The binder covered a patch of a bacterial dual OB-containing domain-containing protein made up of several strands, an adjoining loop and the acidic side of a helix. It was a nanobody of 121 residues, numbered here sequentially rather than by an antibody scheme.

Target: MAYVKRIVCLANSCKPRGRCIAGKEMLATGEYGGWIRAVSARSTAEVSLFECEYRDGTIPVLMDIIDVPMRFAAPQDHQTENHVIDIGRWMKRGRLSWDELEELCEQPESIWINSDHTNQGQYDCISREEAATLGNSLMLIHKKDFTVEVTSRIWDGVRSRTYRGKFDHNGAHYNLSVTDPVVRDVFQEHKEGDYPLKDVYLCISLTEPYKEDGRCHKLVAAVIGNPPLRA

Starting binder: QVQLVESGGGLVQPGGSLRLSCAASGFTFSEYIMNWVRQPPGKGLEWVSDITGRRQIKTYVDSVEGRFTIIRDNDKKMVYLQMTSLKTEDTAVYYCAKDIWTYGELVLQHEGQGTQVTVSS

Co-folded model of the target and the binder:
Amino acid sequence: MAYVKRIVCLANSCKPRGRCIAGKEMLATGEYGGWIRAVSARSTAEVSLFECEYRDGTIPVLMDIIDVPMRFAAPQDHQTENHVIDIGRWMKRGRLSWDELEELCEQPESIWINSDHTNQGQYDCISREEAATLGNSLMLIHKKDFTVEVTSRIWDGVRSRTYRGKFDHNGAHYNLSVTDPVVRDVFQEHKEGDYPLKDVYLCISLTEPYKEDGRCHKLVAAVIGNPPLRA
Amino acid sequence: QVQLVESGGGLVQPGGSLRLSCAASGFTFSEYIMNWVRQPPGKGLEWVSDITGRRQIKTYVDSVEGRFTIIRDNDKKMVYLQMTSLKTEDTAVYYCAKDIWTYGELVLQHEGQGTQVTVSS
Repeated sequence: MAYVKRIVCLANSCKPRGRCIAGKEMLATGEYGGWIRAVSARSTAEVSLFECEYRDGTIPVLMDIIDVPMRFAAPQDHQTENHVIDIGRWMKRGRLSWDELEELCEQPESIWINSDHTNQGQYDCISREEAATLGNSLMLIHKKDFTVEVTSRIWDGVRSRTYRGKFDHNGAHYNLSVTDPVVRDVFQEHKEGDYPLKDVYLCISLTEPYKEDGRCHKLVAAVIGNPPLRA
Repeated sequence: QVQLVESGGGLVQPGGSLRLSCAASGFTFSEYIMNWVRQPPGKGLEWVSDITGRRQIKTYVDSVEGRFTIIRDNDKKMVYLQMTSLKTEDTAVYYCAKDIWTYGELVLQHEGQGTQVTVSS
């Protein structure tokens, strides 16, 4: 049976064939519910640009309040927040204000489990077995200090850039990959280096296991500032 | 049975103001989003604004933001639309609605007869 979920968009990150769009439910009472991850029924699960398009041809941006047509809940392991989208136009209803973001934050002791890291990261991944003990894959946290690390290299005449987010949380230092396309757009012409940001909200996601290493990765899916980050 | 009764429409000059009212009965009013939608002459329905139940979070279509205010009184089971700085393009029949559905077209599950707003010099 089809239904509509009203969500505050807190992630809209790039995937190879579309977008990973997620947010917190706004209930009919105005209270906030849990996280919703919008997925397609395709095996890759991403939502296409056409599928998430508003009537005017634009797509969701962070902080949009959106009515999303849905078919059914489809939890997948630790990604318990998945709902399969239905055919239908997504409807922008408004925008969340900056002052309302703190209410949506989680207060975790750690960003899931701090057991492993990639060569370039810190506490940025966990095993499939560890992820299986978890019941969620999304969180919003507030950080007074957050650093965007930009690295680049040239491969066959094409500039390739990597963006990582560095921050402290409850005595642990994190270095996570950033998948927020706005961060790419803002920093694509910047020199390699560290760029501090103050007073940001971060949407952190935990992936399904990557084929390359079999591990679930922690990603910064959104960096929300005030004023908003702009390219 | 769900009943919604709109009132407060009329003829007004550009730049003028009106306050629309909607009296609701037949459901647990404070548990539902209440909507204003409108139908301009010769056009389909368009959503204008809604307001959540207990927390009364308000949302607006871009074209009316800053000019219209949605208000609800849960004790009296009333919803209002305070309209200011009215423009000729605001001319429409205005409906109060409890449940709306959007699959290509806006569909009202329960609505009143509507109230006419005409903005004309």

All structures and binding effects described here were computed, and none was measured.

At the start, binder residues 52 to 57 lay along the target loop L27 to E31. Binder W47, D50 and T59 faced the strands, and W101 to Y103 reached the target's N-terminus and residues 86 to 91. Each mutant was made from, and compared with, the best binder so far, called the baseline.

## Mutant 1: T52->Y

With T52->Y, predicted binding deteriorated sharply. The threonine had rested against target A28 and G30, and the mutant could not be placed reliably. A tyrosine ring was probably too large for a site so close to the loop.

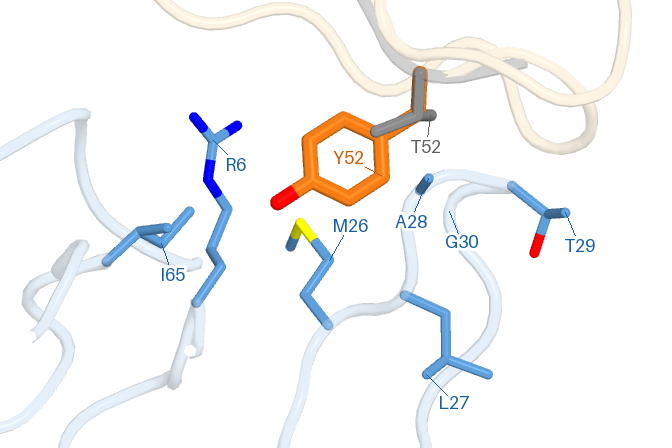
T52->Y laid onto the baseline pose, with the old side chain gray, the new one orange and target residues, including A28 and G30, blue. Here and below, any dashes link polar atoms that lie close in one sampled model; only those that persist from model to model count as bonds in the text.

## Mutant 2: R54->Q

Modeling suggested that R54->Q loosened binding. The arginine had formed a salt bridge with target E31, while lying against target T29 and sharing a backbone hydrogen bond with it. No dependable pose emerged, but glutamine's lack of a charge to pair with E31 was a plausible cause.

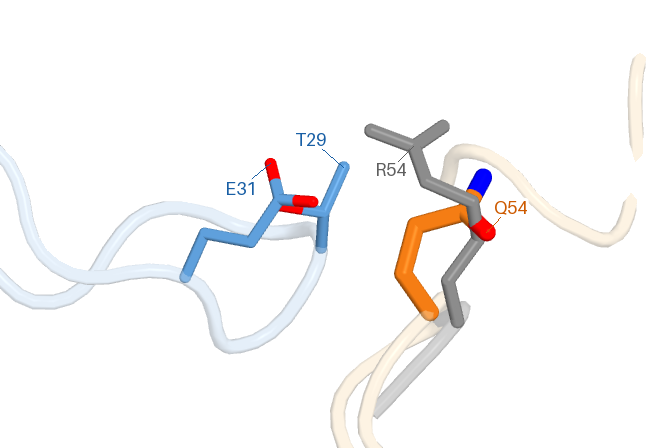
R54->Q laid onto the baseline pose, beside target T29 and E31.

## Mutant 3: R55->Q

Judged against the baseline, the R55->Q mutant's predicted hold was far looser. R55 had hydrogen-bonded backbone to backbone with target T29, lain over G30 and E31, and made a salt bridge to target E103. The mutant's placement was uncertain, though a shorter, neutral side chain presumably gave up that link to the helix.

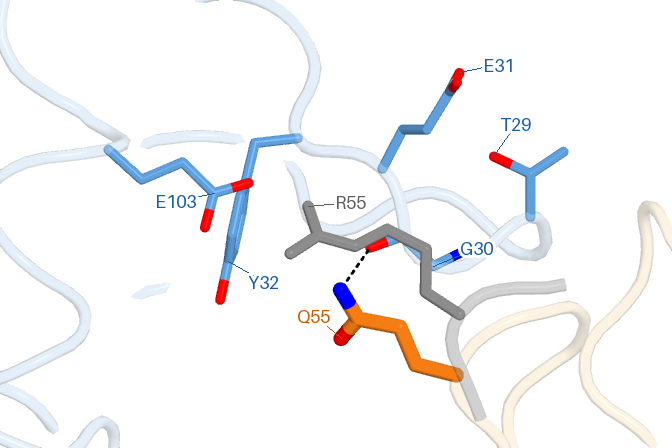
R55->Q with target T29 to Y32 and E103.

## Mutant 4: I33->V + D50->Y

The I33->V + D50->Y mutant was predicted to bind much less tightly. I33 had touched target A28, and D50 had formed a salt bridge with target R6. Valine has less reach, and tyrosine replaces a negative charge with bulk. The mutant had no clear pose, and either change could have been responsible.

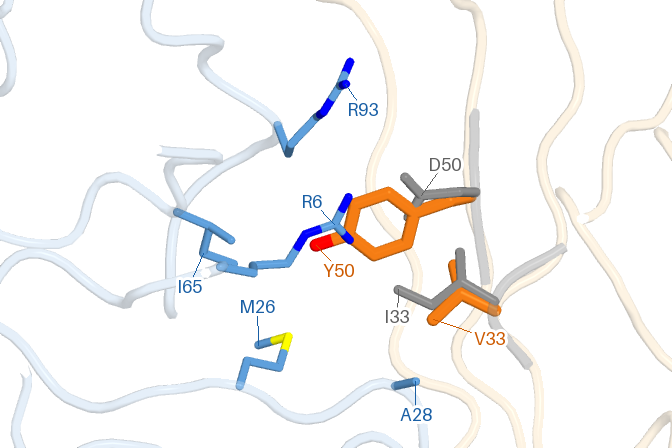
I33->V + D50->Y laid onto the baseline pose, near target R6, A28 and R93.

## Mutant 5: Y32->V + R54->M

For Y32->V + R54->M, computed binding deteriorated. Binder Y32 had only grazed target A28, whereas R54 had engaged target T29 and E31. The complex could not be modeled with confidence. Methionine, like glutamine, cannot form the salt bridge, but the valine may also have contributed.

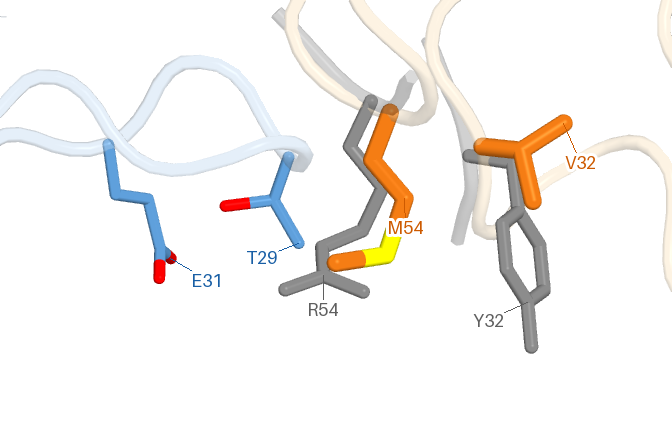
Y32->V + R54->M with target T29 and E31.

## Mutant 6: I57->F

The modeled complex suggested that I57->F tightened binding, and this mutant became the baseline. Isoleucine had contacted target M26 and G30. Phenylalanine kept M26 and met target I65 in place of G30, so the larger ring probably covered these hydrophobic strand residues better. Nearby, binder R55 gained a salt bridge with target E100 and stopped resting on target E31.

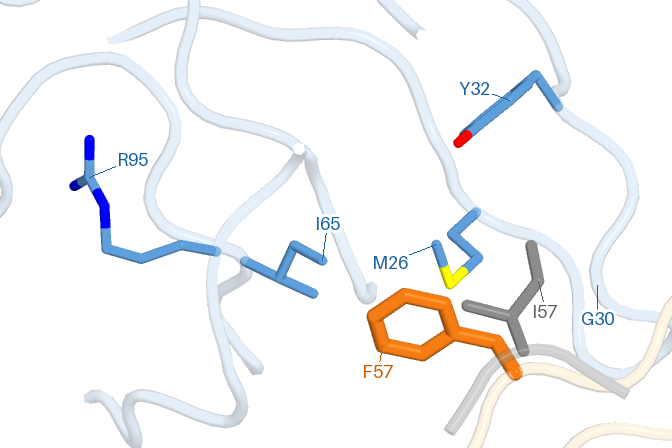
I57->F with target M26, G30 and I65.

## Mutant 7: G53->E + R55->K

Against the new baseline, G53->E + R55->K had a far looser predicted hold. The backbones of G53 and R55 had hydrogen-bonded to those of target A28 and T29, and R55 had paired with target E100 and E103. No reliable pose was found. Glutamate may have crowded the loop, and lysine may have suited the helix less well, but their effects could not be separated.

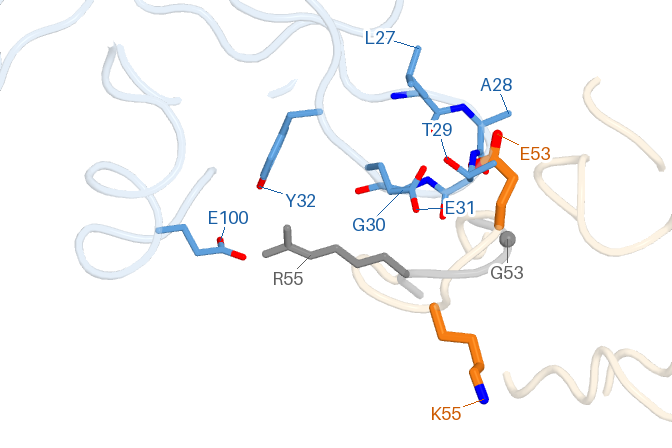
G53->E + R55->K laid onto the baseline pose, along target L27 to Y32 and E100.

## Mutant 8: I33->T

The I33->T mutant was expected to bind far less tightly than the baseline. Isoleucine had sat against target A28, whose methyl group would presumably be less well covered by a smaller, polar threonine. The pose was uncertain, and that modest contact did not fully explain so large a loss.

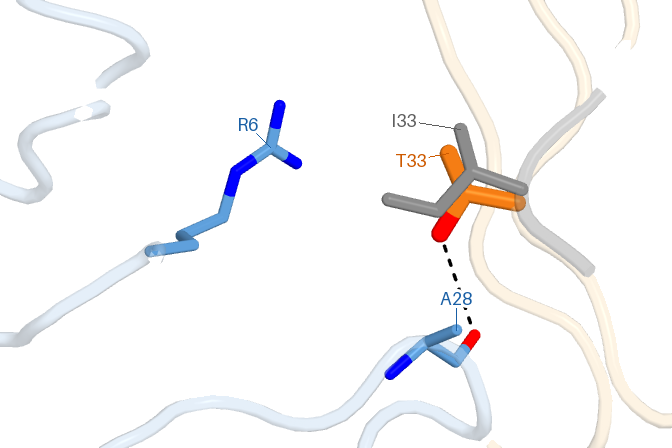
I33->T with target R6 and A28.

## Mutant 9: T52->Y

When T52->Y was repeated with F57 present, predicted binding again deteriorated sharply. T52 had still nestled against target A28 and G30, and the tyrosine mutant again lacked a convincing placement. The change at 57 had apparently opened no room for a ring here.

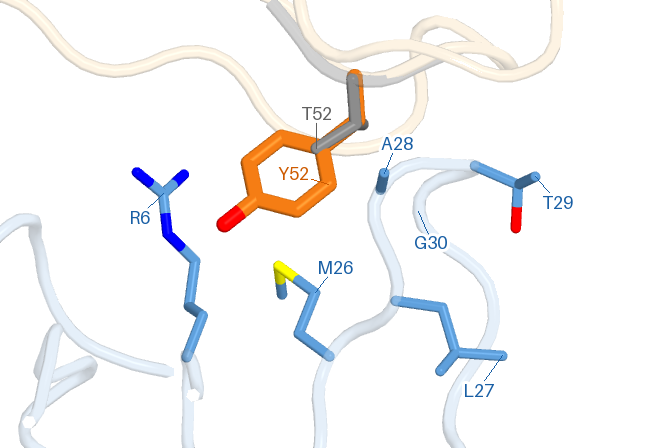
T52->Y laid onto the baseline pose, near target R6 and M26 to G30.

## Mutant 10: T59->A

Modeling indicated that T59->A tightened binding, and the change was carried forward with F57. In the starting design T59 had hydrogen-bonded to the backbone of target R93, but in this baseline it simply leaned on that residue. Alanine kept the contact, and binder R55 settled back against target E31. The hydroxyl seemed dispensable, and a smaller side chain may have allowed a closer fit.

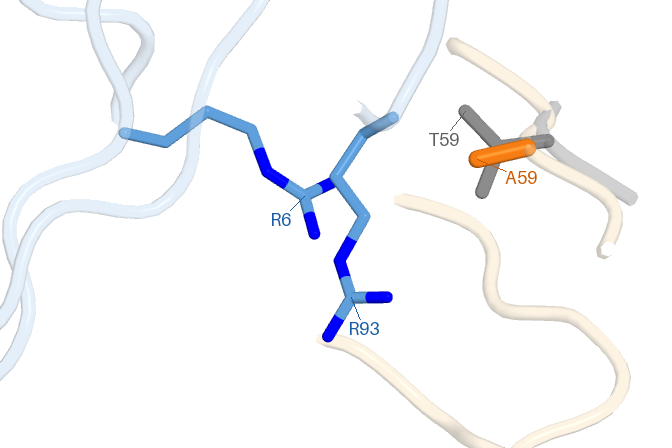
T59->A with target R6 and R93.

## Mutant 11: R55->K + I100->E

The modeled hold of R55->K + I100->E was looser than the baseline's. Lysine retained the backbone bond to target T29, the contacts with G30 and E31, and the salt bridge to E103, but lost arginine's contact with target Y32 and its bridge to target E100. Binder I100 had made no consistent contact, and its replacement merely brushed target V4. Arginine's broader charged group probably spanned the helix glutamates better, although the change at 100 could have shared the blame.

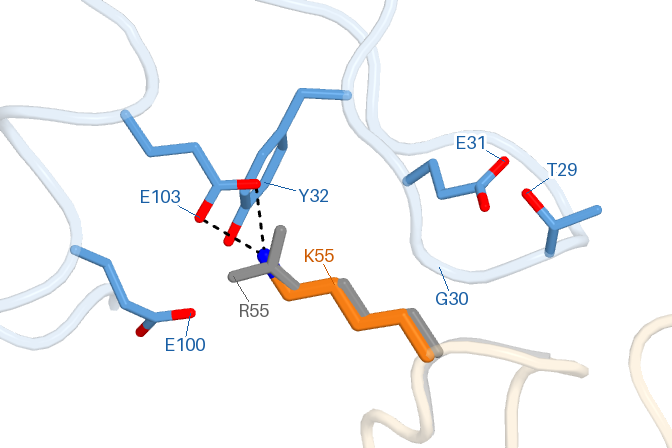
R55->K with target T29 to Y32, E100 and E103.

## Mutant 12: S30->D + Y103->N

The S30->D + Y103->N mutant was predicted to bind more tightly, and both changes joined the baseline. Binder position 30 skimmed target T29 before and after. Binder position 103 exchanged faint contact with target D86 and I87 for equally faint contact with M1 and A2. These contacts did not explain the gain. Binder W101 newly lay against target M91, which may have helped, but neither change could be credited alone.

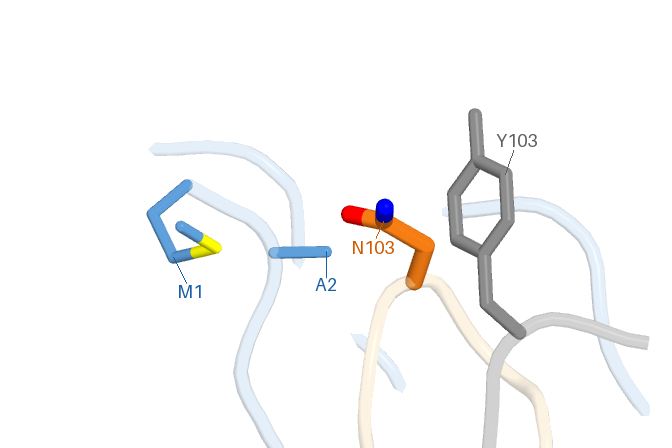
Y103->N near target M1 and A2, with the previous binder laid onto the new pose.

## Mutant 13: R55->I

With R55->I, computed binding deteriorated greatly. Isoleucine preserved the backbone bond to target T29 and the contacts with G30 and E31, but lost target Y32 and the salt bridges to target E100 and E103. Binder W101 also came away from target M91. Holding the loop was apparently not enough without a positive charge reaching the helix.

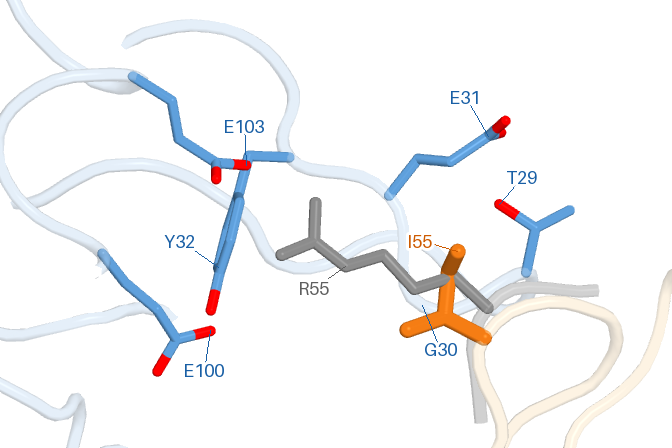
R55->I with target T29 to Y32, E100 and E103.

## Mutant 14: T52->I

Modeling suggested that T52->I loosened binding severely. Threonine had fitted against target A28 and G30, while the mutant yielded no trustworthy pose. Isoleucine is only somewhat larger, so together with the tyrosine results this pointed to a tight space, a need for threonine's particular hydroxyl placement, or both.

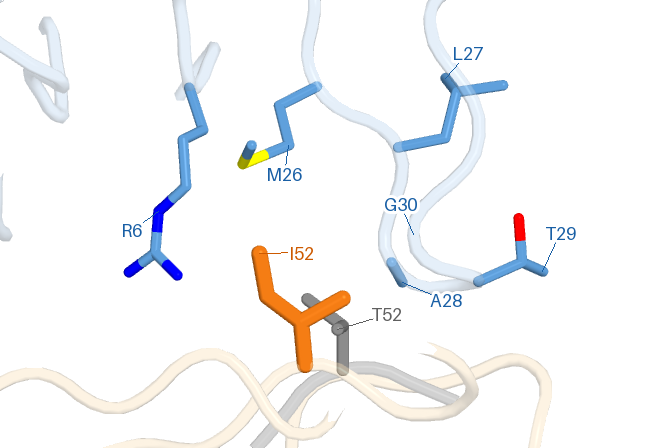
T52->I with target R6 and M26 to G30.

## Mutant 15: A59->E

Compared with the baseline, A59->E gave a much looser predicted hold. Alanine had sat against target R93. Although glutamate might seem a natural partner for arginine, the mutant could not be positioned with confidence. Alanine had also outperformed threonine, suggesting that small size mattered more here than an opposite charge.

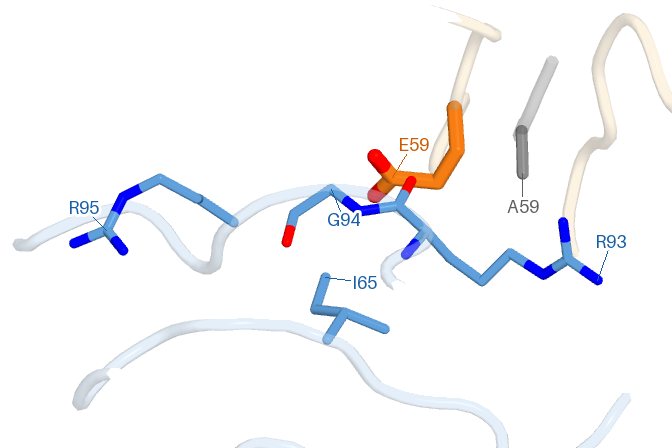
A59->E with target I65 and R93 to R95.

## The resulting binder

The best design was mutant 12, carrying S30->D + I57->F + T59->A + Y103->N. It was predicted to bind far better than the starting binder, and its interface was modeled with confidence.

Final binder: QVQLVESGGGLVQPGGSLRLSCAASGFTFDEYIMNWVRQPPGKGLEWVSDITGRRQFKAYVDSVEGRFTIIRDNDKKMVYLQMTSLKTEDTAVYYCAKDIWTNGELVLQHEGQGTQVTVSS

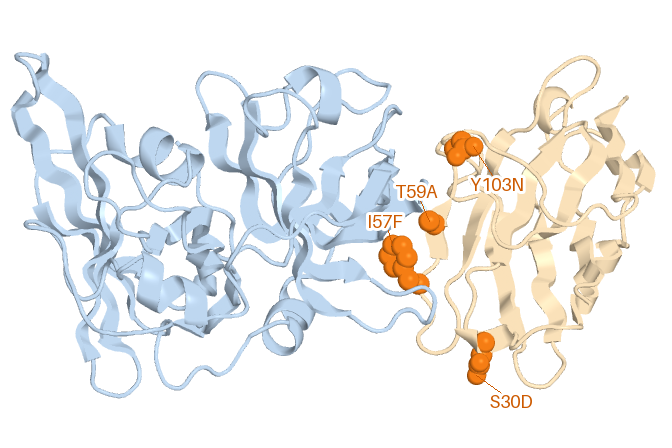
The whole final complex, with the target pale blue, the binder pale orange and the side chains that differ from the start as orange spheres.

## What this target wanted from a binder

The predictions favored a binder whose backbone at 53 to 55 paired with target A28 and T29, with I33 and a compact T52 fitted against the same loop. They favored arginine at 54 for target E31 and especially at 55 for target E100 and E103. On the strands, they preferred an aromatic ring at 57 over target M26 and I65, and a small side chain at 59 against target R93.

The final model also retained binder D50 paired with target R6, W47 on target R93, and W101 on target V4 and M91, although none of these, nor G53, was varied alone. Binder D30 and N103 were supported only as a pair.

The changes to avoid, by these predictions, were removing the positive charge at 54 or 55, enlarging 52, putting a small polar residue at 33, and placing glutamate at 59.